# Tuning a minibinder against an archaeal glycosyltransferase 2-like protein

The target was a glycosyltransferase 2-like domain-containing protein from Archaea.

Target sequence: MKRVAIVPAYNEEQTIAKVIKDLKAEGFVVLVINDSSADATAAVARKAGATVYSHPINRGLGGALGTGFAAALANDADILVTVDADGQHLARDARRVADTVASGYDAVIGSRLIGTETEGMPFVRKAGNRVLNILTYLLFGVRCSDTQSGLRGFSRAGAQKISIRTNRMEVSSEIIKEIGRNKLRTTEIPIKAIYTDYSLRKGQRTLNGIRIMGQLFWQKLTR

Starting binder sequence: MEELIEKLIEYLSKYEGKEEFELFLKQAYQESKYSGYLSIAVPNNGNDEIIKDVRQIILEYEQ

A model of the two together, with the target as the first chain:
Amino acid sequence: MKRVAIVPAYNEEQTIAKVIKDLKAEGFVVLVINDSSADATAAVARKAGATVYSHPINRGLGGALGTGFAAALANDADILVTVDADGQHLARDARRVADTVASGYDAVIGSRLIGTETEGMPFVRKAGNRVLNILTYLLFGVRCSDTQSGLRGFSRAGAQKISIRTNRMEVSSEIIKEIGRNKLRTTEIPIKAIYTDYSLRKGQRTLNGIRIMGQLFWQKLTR
Amino acid sequence: MEELIEKLIEYLSKYEGKEEFELFLKQAYQESKYSGYLSIAVPNNGNDEIIKDVRQIILEYEQ
């Protein structure tokens, strides 16, 4: 089965080579979606052995993931795994996500928030994610402990049902919505998160996710 | 927007990998119906001219 890793990248020249090499060592064909980087991200990614697609104009993370899904399917992927370019996730965890898809799931979320993998995670991020999980269940009917995880796997059939088409909501929330709308067979597995200065700023993403989901929930109540 | 799409198709038809361009263009066209904005992904073989030309075509249309 062909396993494709989708790596969206914007100004990640310092981290992306190792991400690519580690993913290739775990058996992935690596597709980098270069979202109009100003640095050497694309050149570094090509040299590390990734197939690179570039956006001539920046489209944001949602646009990059949408391109990545299309590119992976065009490259005959049987299993797709999304992986951040910043080195926050272990390539072996991406392989474990892919293995779980291969066992019969259409969507697999790598969760930093289950099992013993939460050691080192800031309390504010843990609390914010719990609120977001509740809102996600209320909005989309999907039970997911880590809706903001960038490490996600999909079967080809699952990926074909996911539409990343809009800038109207944050892409992680849009993916969860699509999983619920299409009733994909979904599970989570524990993954390790690497908490660096960069990854600690991702707690801000969780708070932004809560704000966005709260706004969507409020809009649903007040139609 | 359709004029821009025609220019991009004409330009991109000259290059290998046009099937990927056609796929990315169809996706970008559908997205443009929601965003009002067209941006196509381009294979990056190290040939920066294709990327620059596509960027320029898009920017000139938007001016």
């Amino acid at each position: 089965m062909k396993r494709v890793a989708i790596v969206p990248a914007y100004n990640e020249e310092q981290t992306i080579a190792k991400v690519i090499k580690d993913l290739k060592a775990e058996g992935f064909v690596v597709l980098v979606i270069n979202d109009s980087s100003a640095d050497a991200t694309a050149a570094v990614a090509r040299k590390a052995g990734a197939t690179v697609y570039s956006h001539p104009i920046n489209r944001g993370l949602g646009g990059a993931l949408g391109t990545g899904f299309a590119a992976a399917l065009a490259n005959d992927a049987d299993i797709l795994v999304t992986v951040d370019a910043d080195g926050q996730h272990l390539a072996r965890d991406a392989r474990r996500v892919a293995d779980t898809v291969a066992s019969g799931y259409d969507a697999v979320i790598g969760s930093r928030l289950i099992g013993t993998e939460t050691e080192g995670m800031p309390f504010v991020r843990k609390a914010g994610n719990r609120v977001l999980n509740i809102l996600t269940y209320l909005l989309f009917g999907v039970r997911c402990s880590d809706t903001q995880s960038g490490l996600r796997g999909f079967s080809r059939a699952g990926a074909q049902k996911i539409s990343i088409r809009t800038n109207r909501m944050e892409v992680s929330s849009e993916i969860i919505k699509e999983i619920g709308r299409n009733k994909l067979r979904t599970t989570e597995i524990p993954i390790k998160a690497i908490y660096t200065d960069y990854s600690l700023r991702k707690g801000q993403r969780t708070l932004n996710g809560i704000r966005i989901m709260g706004q969507l929930f409020w809009q649903k109540l007040t139609r | 927007m359709e004029e821009l799409i025609e220019k991009l198709i004409e330009y991109l038809s000259k290059y290998e990998g046009k099937e990927e361009f056609e796929l990315f263009l169809k996706q970008a066209y559908q997205e443009s119906k929601y965003s009002g904005y067209l941006s196509i992904a381009v294979p990056n073989n190290g040939n920066d001219e294709i990327i620059k030309d596509v960027r320029q075509i898009i920017l000139e249309y938007e001016q």

All structures here were predicted, and every verdict on binding was computed from their interfaces rather than measured.

## 1. Q27→H

The substitution Q27→H, in the binder's second helix, was predicted to boost binding. Glutamine had rested against A70 in a target helix, and histidine kept that contact. The flat, less flexible ring may have suited this small side chain better, although no new partner explained the gain. This mutant became the parent, the design on which the next substitutions were made.

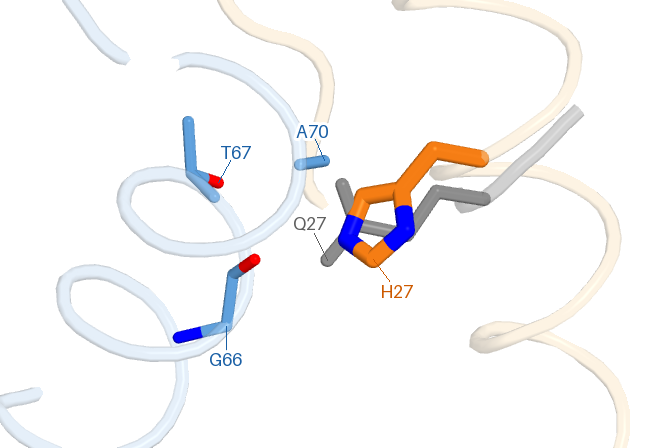
Q27→H beside target G66, T67 and A70, with the old side chain in gray, the new one in orange and target residues in blue. These views use one predicted model apiece and draw its polar contacts as dashes; the text follows the consensus of the predictions, so the two can differ.

## 2. Y34→E

Y34→E, farther along the same helix, was predicted to diminish binding. Tyrosine had packed against R165 in a target loop; glutamate still did so and added a salt bridge. An aromatic ring offers arginine a broad face to lie on, which may have been worth more than an exposed charge pair. The parent kept Y34.

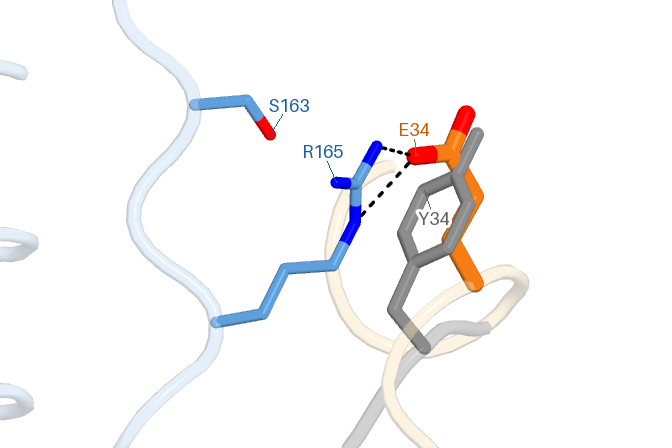
Y34→E near target S163 and R165, with the old binder superimposed on the new pose.

## 3. F24→N and N44→Y

Together, F24→N and N44→Y were predicted to diminish binding sharply, and the mutant could not be reliably placed on the target. In the parent, helical F24 lay against target Y53 and A71, while loop residue N44 hydrogen-bonded to target R46 and S54 and paired its backbone with V52. Either losing a hydrophobic ring or crowding a polar site could have been responsible. Both substitutions were dropped.

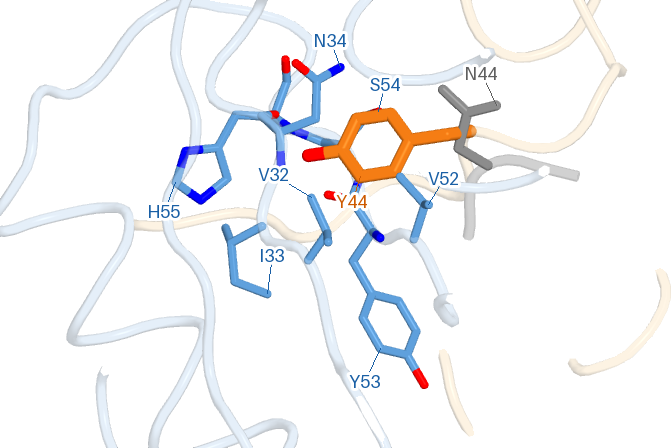
N44→Y near target N34, V52, Y53 and S54, with the mutant overlaid on the parent's pose.

## 4. L38→F

Predicted binding was essentially unchanged by L38→F. This binder loop position hydrogen-bonded to target R59 through its backbone, which phenylalanine did just as leucine had. Elsewhere, binder H27 picked up a contact with target G66, to no evident benefit. The parent retained leucine.

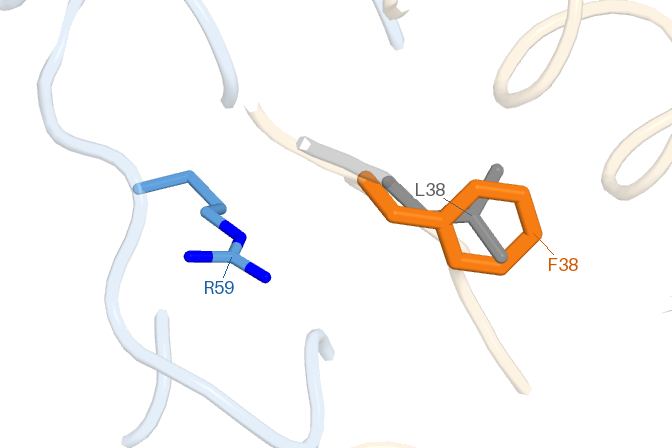
L38→F beside target R59.

## 5. I40→L

I40→L, in the same loop, was predicted to leave binding about where it was. Both isomers only grazed target S54, H55 and P56, so moving the side chain's branch point altered little at the interface. The substitution was not adopted.

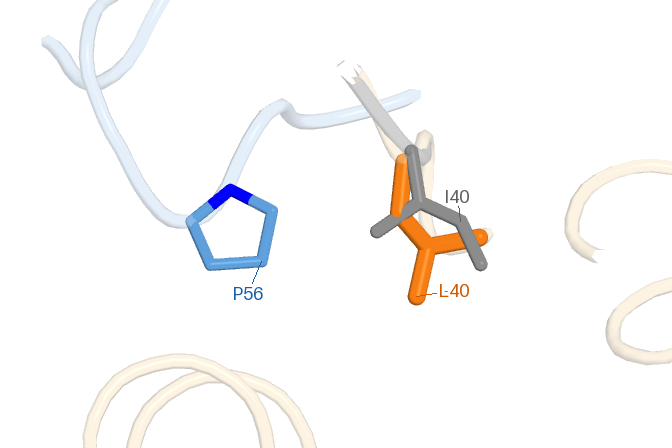
I40→L beside target P56.

## 6. R55→M and E62→V

The pair R55→M and E62→V, in the binder's third helix, was predicted to diminish binding greatly. R55 had packed on target P56 and hydrogen-bonded to its backbone, and E62 had formed a salt bridge with target R59. Neither hydrophobic replacement could supply those polar interactions, a plausible reason why no convincing complex emerged. Their separate costs were unresolved, and the parent stayed as it was.

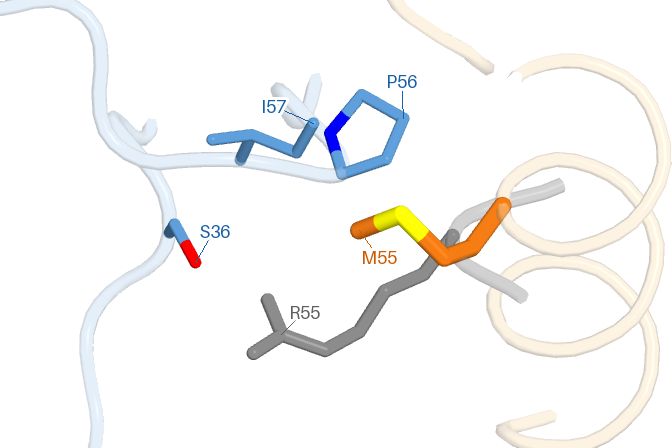
R55→M near target S36, P56 and I57.

## 7. S39→W

S39→W, in the binder loop, was predicted to diminish binding. Serine had packed against target R59 alone, whereas tryptophan also reached G63, I164 and R165, and binder S35 gained a contact with R165. Touching more of the target therefore did not help, perhaps because the bulky indole kept the loop from seating well. The mutant was set aside.

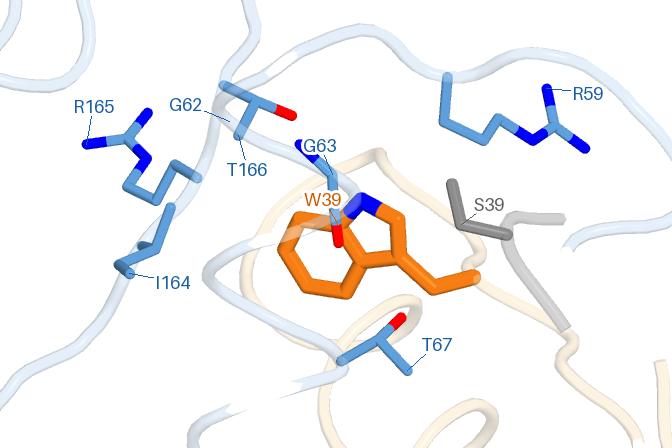
S39→W among target R59, G63, I164 and R165.

## 8. E16→F, S35→T, S39→P and N44→D

A mutant combining E16→F, S35→T, S39→P and N44→D was predicted to boost binding. Binder position 16 had no consistent target contact with either side chain, and position 35 went from brushing target T166 and N167 to brushing only N167. P39 kept the packing against target R59 and may have stiffened the loop without much added bulk.

The clearest chemical change was at binder position 44. Aspartate turned the hydrogen bond with target R46 into a salt bridge, preserved the bonds to V52 and S54, and also packed on S54. Meanwhile, binder F24 gained a contact with target T67, and binder E20 lost its packing and hydrogen bond with target Y53. No substitution could be credited alone, and all four passed into the new parent.

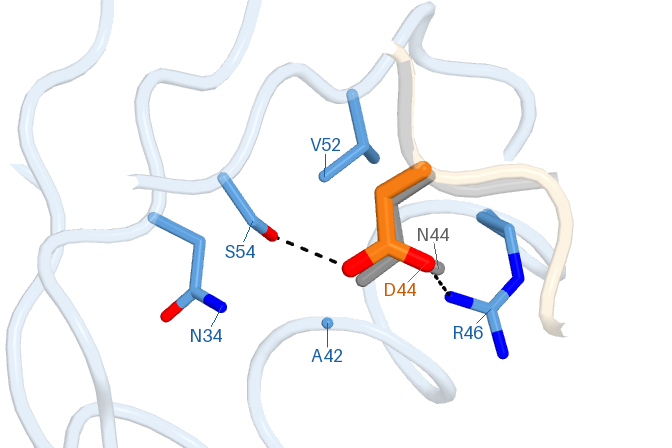
N44→D among target N34, A42, R46, V52 and S54.

## 9. L59→E

With L59→E in the third helix, predicted binding held roughly steady. The binder's leucine had packed against target I57, which glutamate scarcely reached. That hydrophobic contact apparently contributed little, perhaps because binder I58 also covered I57. Leucine remained in the parent.

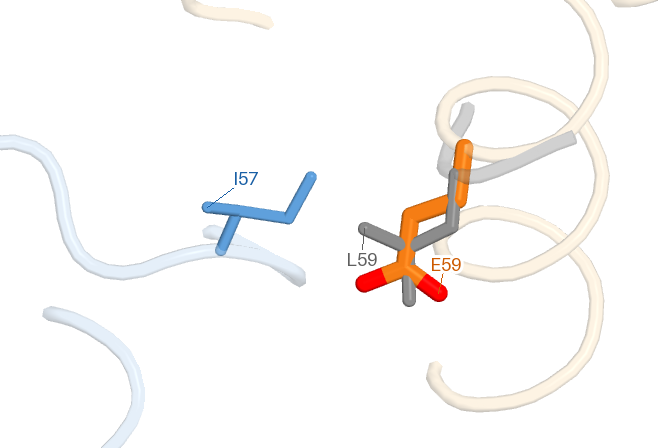
L59→E beside target I57.

## 10. G46→A

Adding a methyl group through G46→A was predicted to diminish binding severely, leaving no trustworthy bound pose. The binder's glycine had made only glancing contact with target R46, so lost contacts did not explain the result. Glycine can adopt backbone angles that are unfavorable for other residues, and the loop may have needed these, or simply had no room for a side chain. G46 was kept.

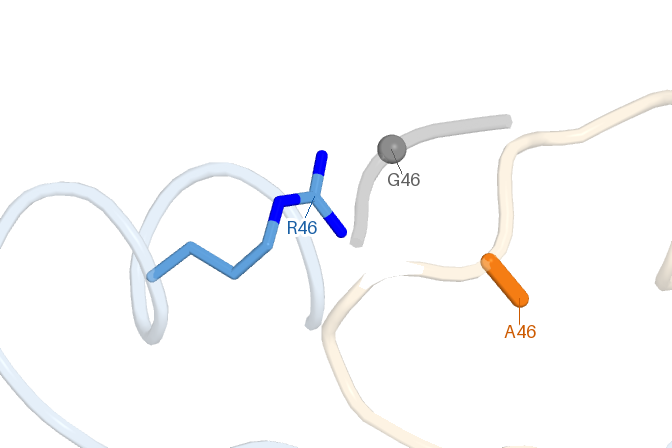
G46→A near target R46, with the mutant overlaid on the parent's pose.

## 11. L25→I, H27→L, T35→F and D44→I

Made together, L25→I, H27→L, T35→F and D44→I were predicted to diminish binding drastically, and the model found no dependable docking arrangement. In the parent, L25 had no regular target contact and T35 only skimmed target N167. H27, however, had packed on target G66 and A70, and D44 had bonded to target R46 and S54. Isoleucine could not replace those polar bonds, making it a likely but unproven contributor. None of the substitutions was retained.

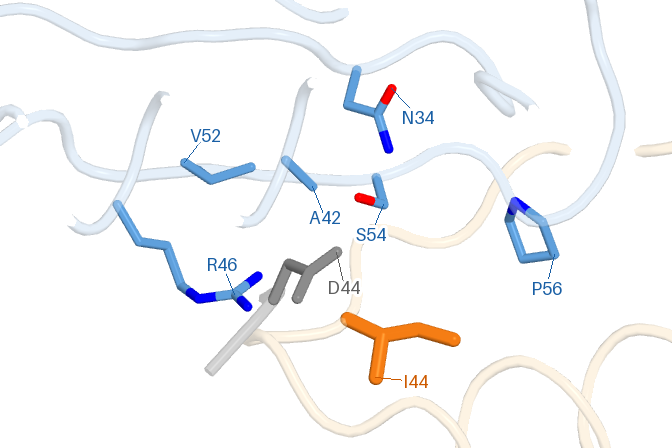
D44→I near target R46, V52, S54 and P56, with the mutant overlaid on the parent's pose.

## 12. I40→L

Tried again on the current parent, I40→L was predicted to boost binding. As before, both side chains lay at the fringe of target S54, H55 and P56, so the contacts offered no explanation. The binder loop now carried P39 and D44, and leucine may have fitted that setting better than the one in mutant 5. L40 was carried forward.

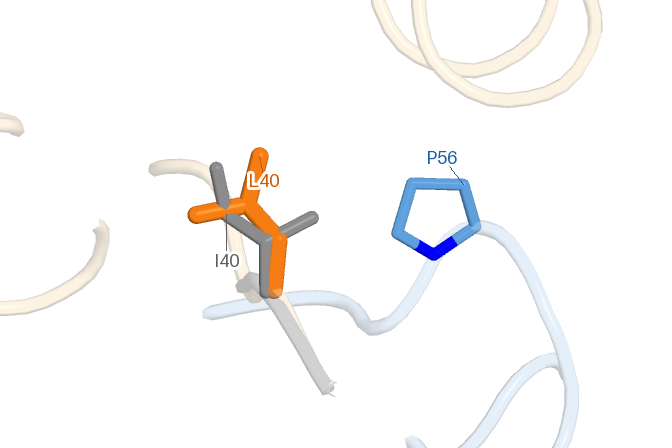
I40→L next to target P56.

## 13. Y34→E

Y34→E was predicted to diminish binding in this parent too. Glutamate again packed against target R165 and formed a salt bridge with it, where tyrosine had only packed. The same result in two backgrounds strengthened the inference that this position benefited more from a ring than from a negative charge. Tyrosine stayed.

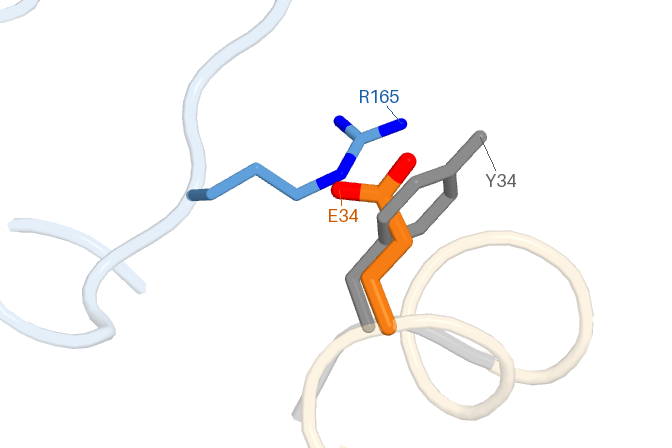
Y34→E beside target R165.

## 14. F24→L, H27→Q, L40→I and E62→M

The combination of F24→L, H27→Q, L40→I and E62→M was predicted to diminish binding. L24 still met target Y53 and A71 but touched A70 instead of T67. Q27 kept target A70 and exchanged packing on G66 for a hydrogen bond to its backbone. I40 settled against target P56, while M62 gave up the salt bridge to target R59 and found no lasting partner.

Other contacts shifted as well. Binder E31 switched its salt bridge from target R165 to R59, and binder Y37 and L38 lost their hold on R59, although binder A41 and V42 gained packing on target T67 and P56, respectively. Since the mutant also reversed two earlier gains, at positions 27 and 40, the loss could not be assigned to one change. The parent was unchanged.

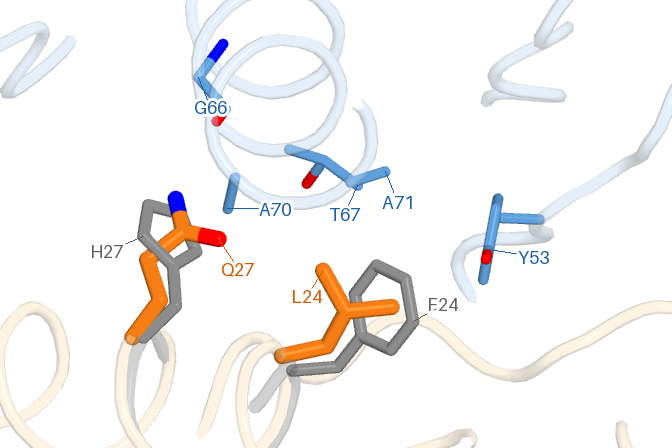
F24→L and H27→Q facing target Y53, G66, T67, A70 and A71.

## 15. D44→S

On its own, D44→S was predicted to diminish binding steeply. Serine preserved the backbone pairing and packing with target V52, but made only a hydrogen bond to R46 and lost contact with S54. Neutral asparagine had served here earlier, so charge was probably not the whole explanation. Aspartate and asparagine both spanned target R46 and S54, which serine seemed too short to do. The parent kept D44.

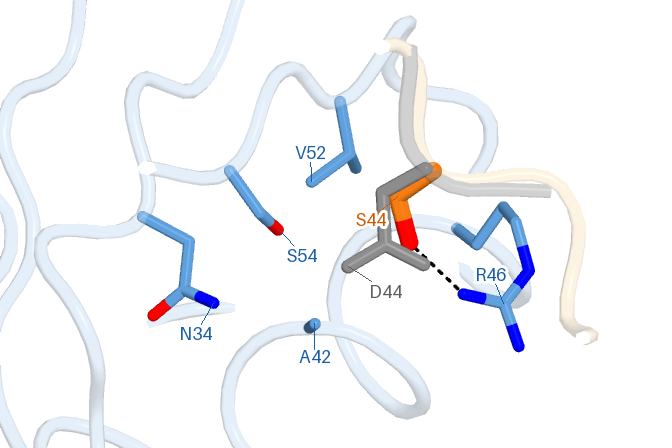
D44→S among target N34, A42, R46, V52 and S54.

## 16. Y37→Q

The loop substitution Y37→Q was predicted to diminish binding substantially. Tyrosine had lain against target R59, whereas glutamine hardly touched it, and binder E31 lost its salt bridge to target R165. New packing of binder T35 on R165 and a backbone hydrogen bond from binder P39 to target T67 did not compensate. With neither a ring nor a negative charge, glutamine probably had little means of holding R59. It was not adopted.

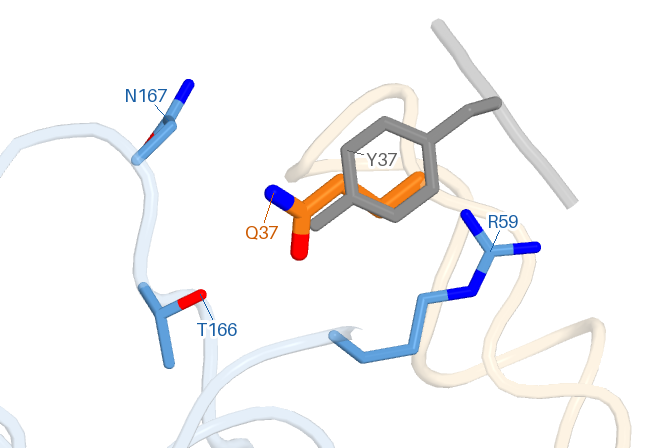
Y37→Q near target R59, T166 and N167.

## 17. T35→Q and A41→N

T35→Q with A41→N was predicted to diminish binding heavily, and the binder's position became uncertain. Neither original residue had done much directly: T35 sat at the edge of target N167, and A41 lightly touched target Y53, S54, H55 and T67. Those surroundings may have left too little space for asparagine, but the substitutions were not tested separately. Both were discarded.

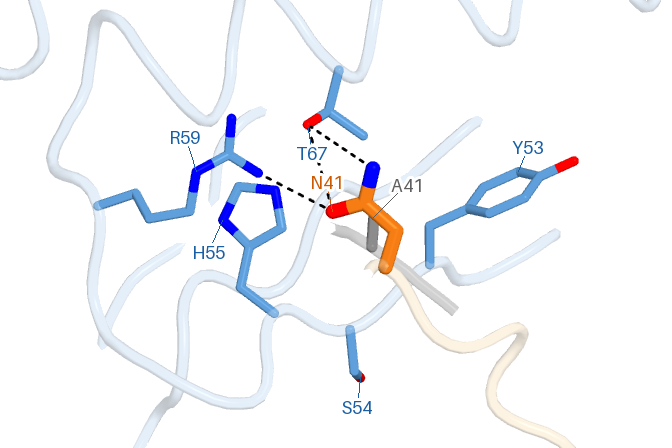
A41→N among target Y53, S54, H55, R59 and T67.

## 18. L23→P and Y37→E

L23→P together with Y37→E was predicted to boost binding. Proline, in the binder's second helix, maintained leucine's packing against target A74. Glutamate replaced tyrosine's packing on target R59 with a salt bridge and added a hydrogen bond to target N167. Its charge may have provided the hold that glutamine lacked, though a contribution from proline could not be excluded. Both substitutions were kept.

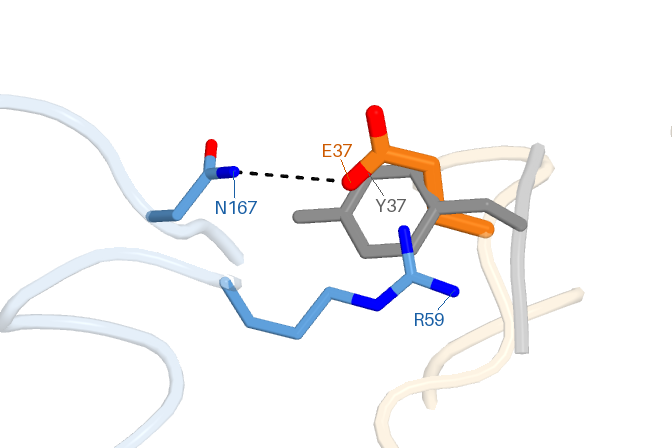
Y37→E beside target R59 and N167.

## What the predictions favor

Mutant 18 was the best design overall, with a confidently modelled interface and far stronger predicted binding than the starting binder. It carried E16→F, L23→P, Q27→H, S35→T, Y37→E, S39→P, I40→L and N44→D.

Final binder sequence: MEELIEKLIEYLSKYFGKEEFEPFLKHAYQESKYTGELPLAVPDNGNDEIIKDVRQIILEYEQ

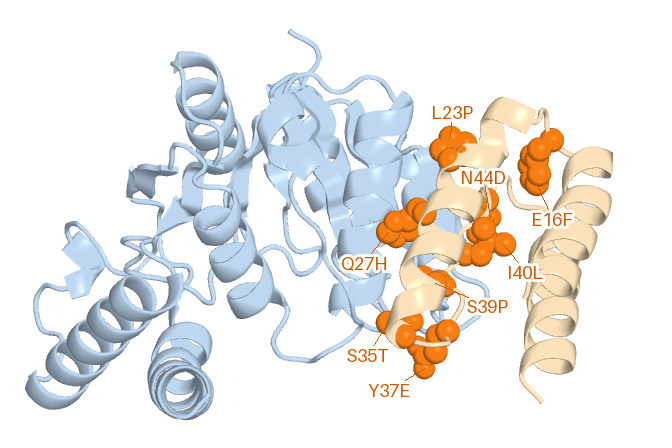
The final complex, with the target in pale blue, the binder in pale orange and side chains that differ from the start as orange spheres.

The predictions favored a binder loop running along the target's V52–S54 strand, with binder V42 and D44 making backbone hydrogen bonds and P43 resting on target Y53. Position 44 suited a side chain able to bond to both target R46 and S54, with aspartate in the best design. Binder F24 and H27 supplied rings against the target helix spanning G66 to A71, with F24 also reaching Y53. Binder I51, V54, R55 and I58 covered target P56 and I57, and R55 added a hydrogen bond to the P56 backbone.

The target's arginines called for different partners. R59 was held by acidic binder residues E37 and E62, the backbone of L38 and a compact P39. R165 paired with binder E31, but favored tyrosine over glutamate at binder position 34.

The predictions argued against serine at binder position 44, glutamine at 37, tryptophan at 39 and even alanine in place of G46. More tentatively, since the evidence came from combined substitutions, they discouraged hydrophobic replacements at 44, 55 and 62, loss of the ring at 24, and enlargement of A41.